Client: My binder covers a helix and the neighbouring strand on a recombinase from Desulfosporosinus metallidurans.

The target sequence is: MINVVAYVRSNSDNQWDKSIDTQVRAIKEYAEKENLNIIEIYIDRAISAMDDNRTDFQRMIENSKLKTFEQVIVHKLDRFSRNRYDFDQYEQTLKKNGVDVRSVLESLDDSPESIIIT

The starting minibinder is: SNNYKDRELTLEYKGKTYTLVKDYDPKKPESDDIYYLNVDGGLLAILMDGKIFPKTGLSEEEKKEYIKVFKELIKEIKKQQ

In silico complex, binder last:
């Protein structure tokens, strides 16, 4: 069983599909299906879109150096990063520490079940 | 009725209002419950798969206090089931 962490981020705009509850349940179910052990949940509350105060995100990146987890699970990739540059830089940092980024919604598009249509 | 969702329990402790919220999947009643501890409207900790996940970045003293409150509220909400 692989050790993983979850990263969830609240939306200050109160959108239902981005609530912490929805993200946590989706990640829990994904981890169960993939036989993953969630050891930590990192949580950021978005106060302002102009102020990227991702305190727990930065802690997660720093803690990847400890090599206690092998994956970061997010509900959707836009929870992990706000743009391509941001994604590439932090994904590369995590990869150097042996950590892959996984997404529940984007992984459904790549699943064997989603490819096989009969 | 909200028998399966939005069940909550509130506790005043050291001048703070703690709210425990029980979340369940009504479409999958056999799925495990997830519990959320809020303090003064902010999410503070999650209980999932028998583990407590406090928000990171808290002092060790804050974590011990919140975990203690969380465990007490979990005991109380389970007595009501």
């Amino acid at each position: 069983m692989i050790n993983v962490v979850a990263y969830v981020r609240s939306n200050s705009d109160n959108q239902w599909d981005k609530s912490i509850d929805t993200q946590v349940r989706a990640i829990k179910e994904y981890a169960e299906k993939e036989n993953l052990n969630i050891i930590e949940i990192y949580i950021d509350r978005a106060i302002s879109a102009m102020d990227d105060n991702r305190t727990d995100f930065q802690r997660m990146i720093e803690n990847s150096k400890l090599k206690t987890f092998e994956q970061v699970i997010v509900h959707k990739l836009d929870r992990f990063s706000r743009n391509r540059y941001d994604f590439d830089q932090y994904e590369q940092t995590l990869k150097k520490n042996g950590v892959d980024v996984r997404s529940v919604l984007e992984s459904l598009d790549d699943s064997p079940e989603s490819i096989i249509i009969t | 009725s909200n028998n399966y969702k939005d069940r909550e329990l509130t506790l005043e402790y050291k001048g703070k209002t703690y709210t425990l919220v029980k979340d369940y999947d009504p479409k999958k009643p056999e799925s495990d419950d997830i519990y959320y501890l809020n303090v003064d409207g902010g999410l503070l900790a999650i209980l999932m798969d028998g583990k407590i996940f406090p928000k990171t970045g808290l002092s060790e003293e804050e974590k011990k206090e919140y975990i203690k409150v969380f465990k007490e509220l979990i005991k109380e909400i389970k007595k009501q089931q």

Consultant: That surface mixes charged helix residues with a partly hydrophobic strand. Every structure and binding outcome here comes from computer prediction, not measurement. Substitutions always refer to the binder, and each candidate is compared with the current lead, initially your starting sequence.

Client: Do serine 31 to threonine and proline 54 to phenylalanine strengthen binding?

Consultant: No, predicted binding gets far weaker, with no reliable pose. Ser31 only grazes the target's Arg25, and Pro54 its Glu40. Such slight contacts don't explain the loss, though proline may help shape the binder's backbone.

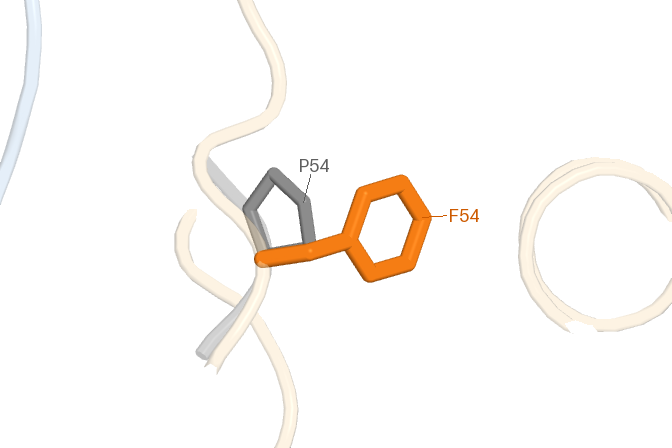
Proline 54 to phenylalanine, old side chain gray and new orange, with no target residue (blue in these close-ups) near enough to draw. These views use one predicted model apiece and draw its polar contacts as dashes; only those that persist from model to model count as bonds in the text.

Client: Does aspartate 49 to glutamate, with glycine 57 to alanine, outperform the current lead?

Consultant: No, it is predicted to underperform badly, and its placement is uncertain. Asp49 forms a salt bridge with the target's Lys28 near the like-charged Glu32, while Gly57 brushes the target's Arg59. A longer acid or a less flexible loop could be responsible.

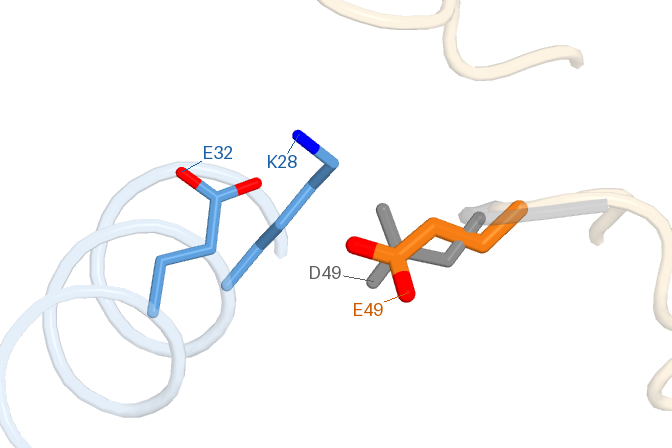
Aspartate 49 to glutamate, with target Lys28 and Glu32.

Client: Is binding diminished by tyrosine 36 to histidine and threonine 56 to tyrosine?

Consultant: Yes, greatly, in the prediction; no dependable complex emerges. Tyr36 rests against the target's Asp21. Thr56 sits against the target's Glu40 and Tyr42 and hydrogen-bonds to its Asp56, a niche a large ring may not fit.

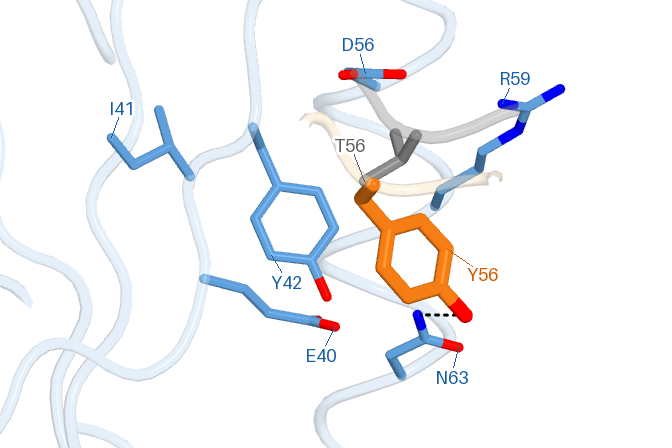
Threonine 56 to tyrosine, with target Glu40, Tyr42, Asp56 and Arg59.

Client: Good or bad for binding: lysine 28 to glutamine with leucine 43 to isoleucine?

Consultant: Very bad, as modelled, with no trustworthy pose. The binder's Lys28 hardly reaches the target's Glu29, but Leu43 packs against the target's Ile43. Isoleucine branches nearer the backbone, which might spoil that fit.

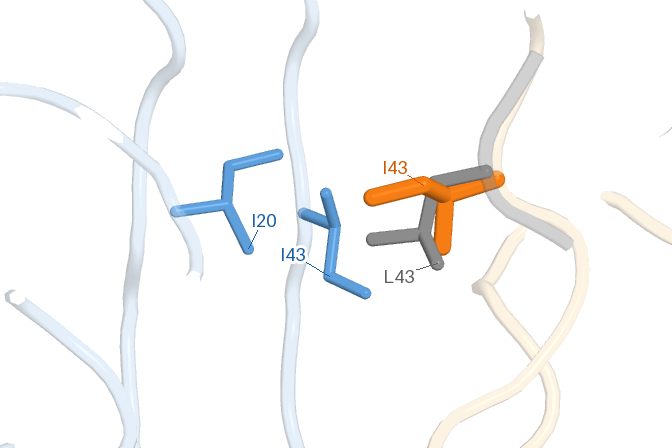
Leucine 43 to isoleucine, overlaid on the earlier pose, with target Ile20 and Ile43.

Client: Do leucine 43 to valine and phenylalanine 53 to glutamine strengthen binding?

Consultant: No, computed binding is much weaker and the docking unresolved. Phe53 lies along the target from Ile38 to Ile41. Glutamine lacks its broad nonpolar face, and valine has less reach than leucine, so both hydrophobic contacts may suffer.

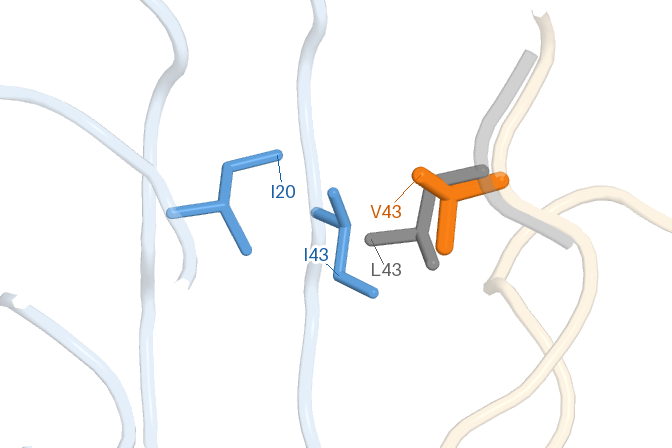
Leucine 43 to valine, overlaid on the earlier pose, with target Ile20 and Ile43.

Client: Does lysine 28 to alanine, with tyrosine 36 to glutamine, beat the current lead?

Consultant: No, it is expected to underperform, and it finds no convincing pose. The binder's Lys28 makes little contact, so I suspect losing the ring against the target's Asp21, but the pairing prevents a firm attribution.

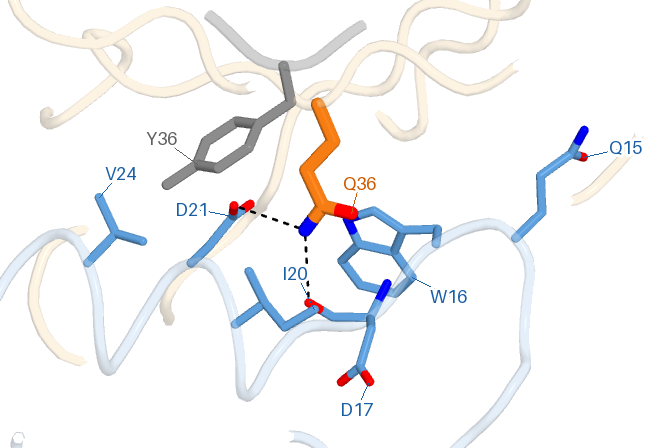
Tyrosine 36 to glutamine, with target Trp16, Ile20, Asp21 and Val24.

Client: Is binding diminished by tyrosine 36 to tryptophan and lysine 51 to proline?

Consultant: Yes, sharply, by prediction, leaving the pose uncertain. Proline cannot donate Lys51's hydrogen bond to the target's Asn37, and it tends to disrupt strands. Tryptophan may also be too bulky beside the target's Asp21.

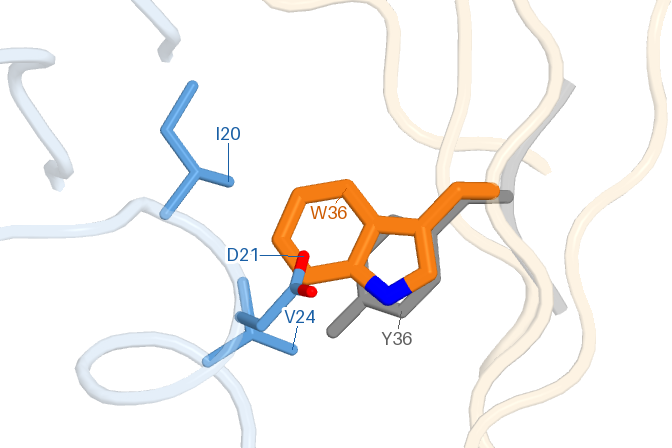
Tyrosine 36 to tryptophan, overlaid on the earlier pose, with target Ile20, Asp21 and Val24.

Client: Good or bad: aspartate 25 to tyrosine with phenylalanine 53 to tryptophan?

Consultant: Very bad in the model, which cannot place the binder reliably. Asp25 leans on the target's Arg25, near the like-charged Glu29. Any relief from removing that charge may be outweighed by crowding, there or where Phe53 meets the target strand.

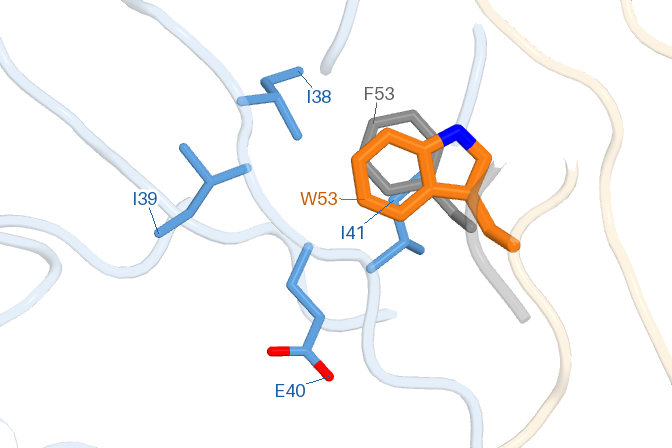
Phenylalanine 53 to tryptophan, with target Ile38, Ile39, Glu40 and Ile41.

Client: Do methionine 48 to aspartate and threonine 56 to histidine strengthen binding?

Consultant: No, predicted binding falls steeply, without a settled pose. Met48 lies against the target's Lys28, perhaps favoring nonpolar packing over an opposite charge. Histidine again puts a ring in Thr56's niche by the target's Glu40 and Tyr42.

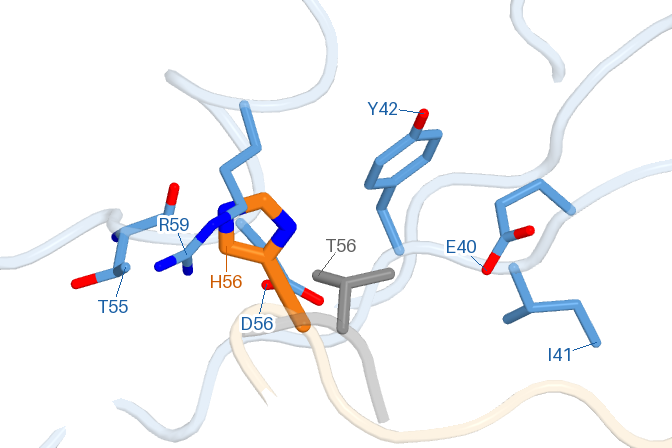
Threonine 56 to histidine, overlaid on the earlier pose, with target Glu40, Tyr42 and Asp56.

Client: Does aspartate 6 to tyrosine, with lysine 51 to arginine, outperform the current lead?

Consultant: Yes, by a wide predicted margin, and it becomes the current lead. Asp6 has no stable contact, whereas Tyr6 packs against the target's Trp16 and hydrogen-bonds to its Asp21. Arg51 keeps the bond to the target's Asn37 and adds one to the Ile38 backbone. The binder's Tyr4, Thr19 and Val21 also engage the target's Arg25, Gln15 and Trp16, respectively. Both ends of the interface gain, so neither substitution gets sole credit.

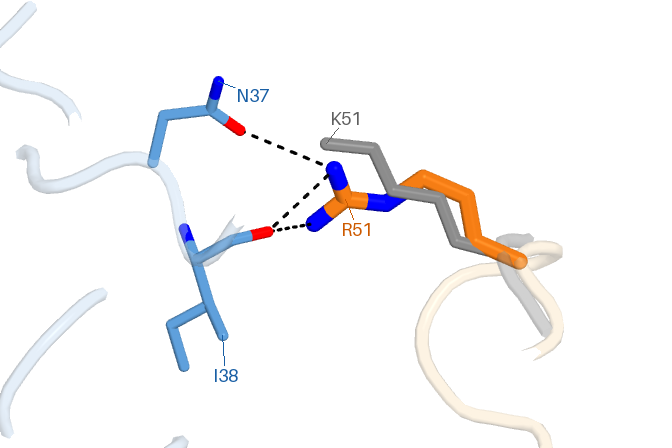
Lysine 51 to arginine, with target Asn37 and Ile38.

Client: Is binding diminished by lysine 27 to aspartate and glycine 42 to glutamate?

Consultant: Yes, heavily, as computed. Neither new residue holds a target contact, although Gly42 skims the target's Arg45 in the current lead. Tyr6 loses its hold on the target's Trp16 and Asp21, and the binder's Asp32 nears the target's like-charged Glu32, suggesting an indirect shift in the fit.

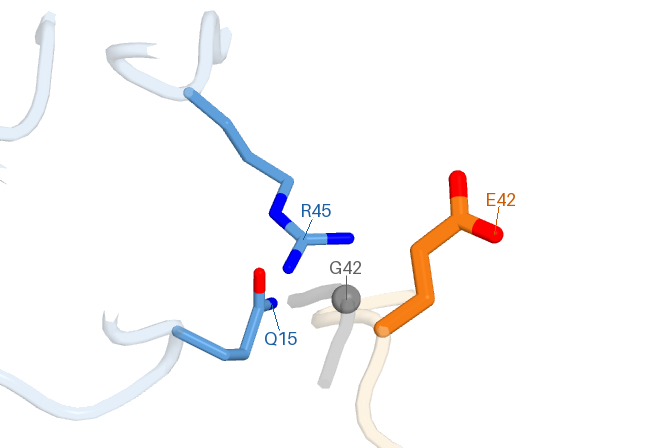
Glycine 42 to glutamate, with target Gln15 and Arg45.

Client: Good or bad: asparagine 2 to valine with leucine 43 to phenylalanine?

Consultant: Predicted to be very bad, with no credible docking. Asn2 has no lasting target contact, which casts suspicion on the larger ring beside the target's Ile43. That spot may need leucine's particular shape.

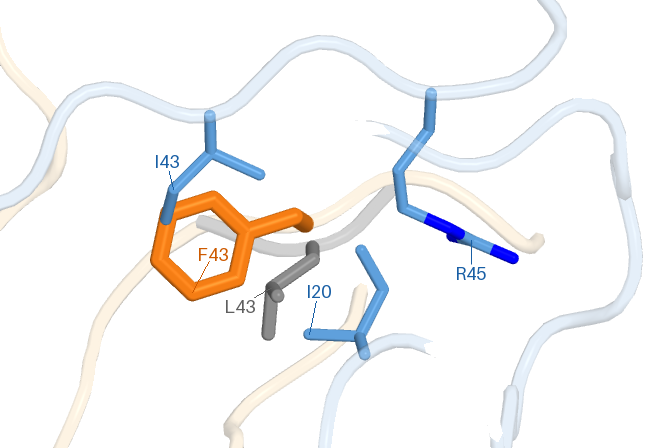
Leucine 43 to phenylalanine, overlaid on the earlier pose, with target Ile20, Ile43 and Arg45.

Client: Do tyrosine 4 to tryptophan and aspartate 49 to glutamate strengthen binding?

Consultant: No, modelled binding gets far weaker. Trp4 still meets the target's Arg25, and Glu49 keeps the salt bridge to its Lys28, so the local contacts explain little. The binder's Asp23 loses its backbone hydrogen bond with that arginine, hinting that the larger side chains displace their neighbours.

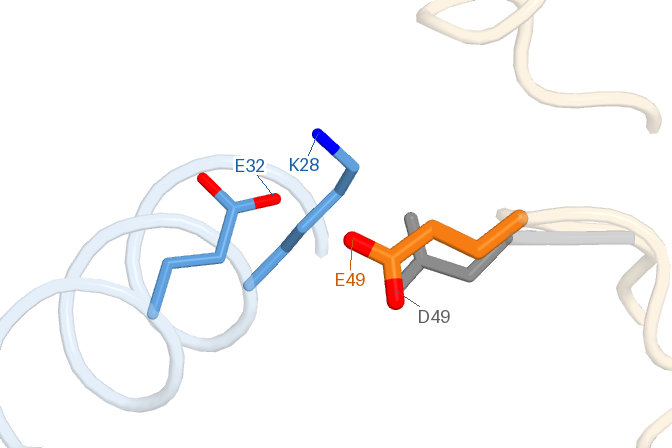
Aspartate 49 to glutamate, with target Lys28 and Glu32.

Client: Does leucine 43 to asparagine, with phenylalanine 53 to glutamate, beat the current lead?

Consultant: No, it is predicted to fall far short, with no secure pose. Both put polar groups where hydrophobic side chains meet the target's isoleucines, and glutamate might also repel the target's Glu40.

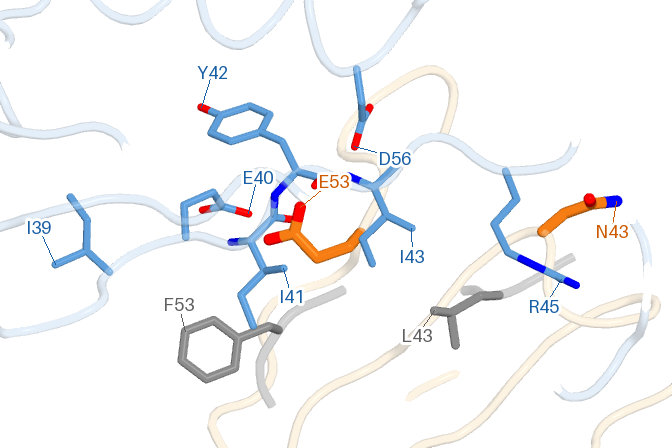
Leucine 43 to asparagine and phenylalanine 53 to glutamate, overlaid on the earlier pose, with target Ile39, Glu40, Ile41 and Ile43.

Client: Is binding diminished by valine 21 to isoleucine and aspartate 23 to serine?

Consultant: No, predicted binding is enhanced, and this candidate becomes the current lead. Ile21 keeps valine's contact with the target's Trp16. Asp23 forms a salt bridge with the target's Arg25 but sits near its negative Asp21; neutral Ser23 hydrogen-bonds to both. The binder's Tyr36 and Leu43 also gain packing against the target's Ile20 and Trp16, respectively. Less repulsion and closer packing plausibly outweigh the lost salt bridge and the lost hydrogen bonds from the binder's Thr19 and Lys55.

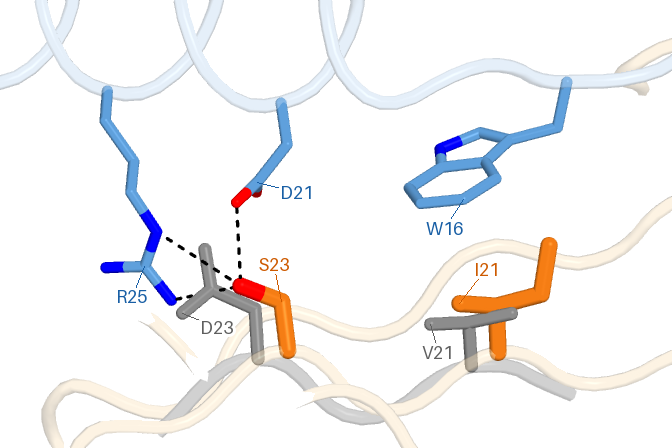
Valine 21 to isoleucine and aspartate 23 to serine, with target Trp16, Asp21 and Arg25.

Client: Good or bad: tyrosine 36 to phenylalanine with aspartate 49 to asparagine?

Consultant: Neither; predicted binding is about the same, so the current lead stays. Phe36 keeps the packing against the target's Trp16, Ile20 and Asp21 without tyrosine's hydrogen bond, suggesting the ring matters more than the hydroxyl. Asn49 gives up both the salt bridge with the target's Lys28 and the repulsion from its Glu32, which may cancel out.

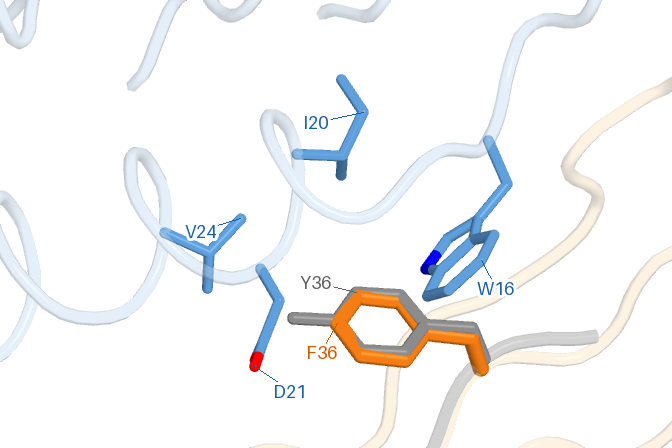
Tyrosine 36 to phenylalanine, with target Trp16, Ile20, Asp21 and Val24.

Client: Do tyrosine 4 to glutamate and methionine 48 to glutamine strengthen binding?

Consultant: No, computed binding gets weaker. Tyr4 packs against the target's Arg25 and Met48 against its Lys28, but neither replacement keeps a stable contact. The binder's Asp32 also loses its salt bridge with that arginine. These long basic side chains seem to welcome packing partners.

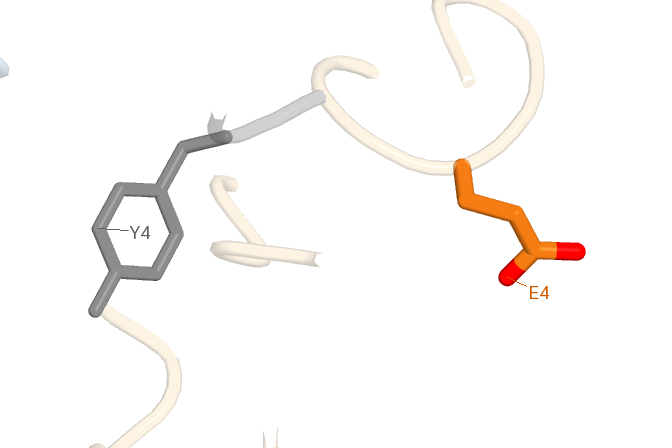
Tyrosine 4 to glutamate, with the old binder overlaid on the new pose and no target residue near enough to draw.

Client: Which design is best overall?

Consultant: The one carrying aspartate 6 to tyrosine, valine 21 to isoleucine, aspartate 23 to serine and lysine 51 to arginine. It is predicted to bind far better than the start, with a confidently modelled interface.

Its sequence is: SNNYKYRELTLEYKGKTYTLIKSYDPKKPESDDIYYLNVDGGLLAILMDGRIFPKTGLSEEEKKEYIKVFKELIKEIKKQQ

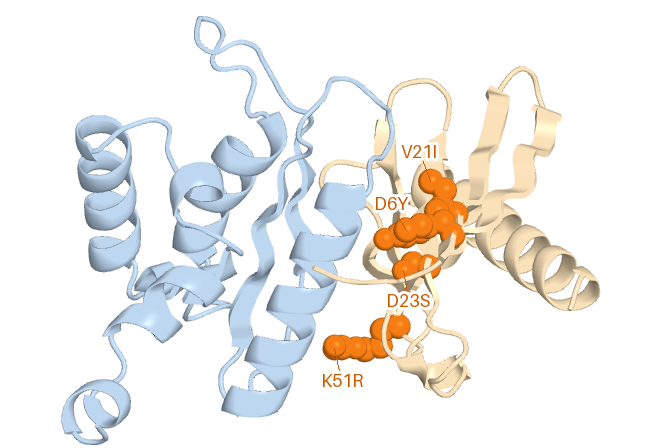
The final complex, with the target pale blue, the binder pale orange and side chains that differ from the start as orange spheres.

Client: What does this target want from a binder?

Consultant: Around the target's Trp16 and Asp21, the predictions favor tyrosine at binder position 6, isoleucine at 21, a small neutral hydrogen-bonding residue at 23, and tyrosine or phenylalanine at 36. The target's Arg25 and Lys28 suit packing from Tyr4 and Met48 and salt bridges from Asp32, with aspartate or asparagine at 49. Along the target strand, the binder does best with hydrophobic Leu43, Ile46 and Phe53, flanked by hydrogen bonds from Arg51 and compact Thr56.

The predictions argue against reshaping Leu43 or Phe53, polar replacements at 48, rings at 56, glutamate at 49 and proline at 51. Because every substitution comes paired with another, each single-position preference remains an inference.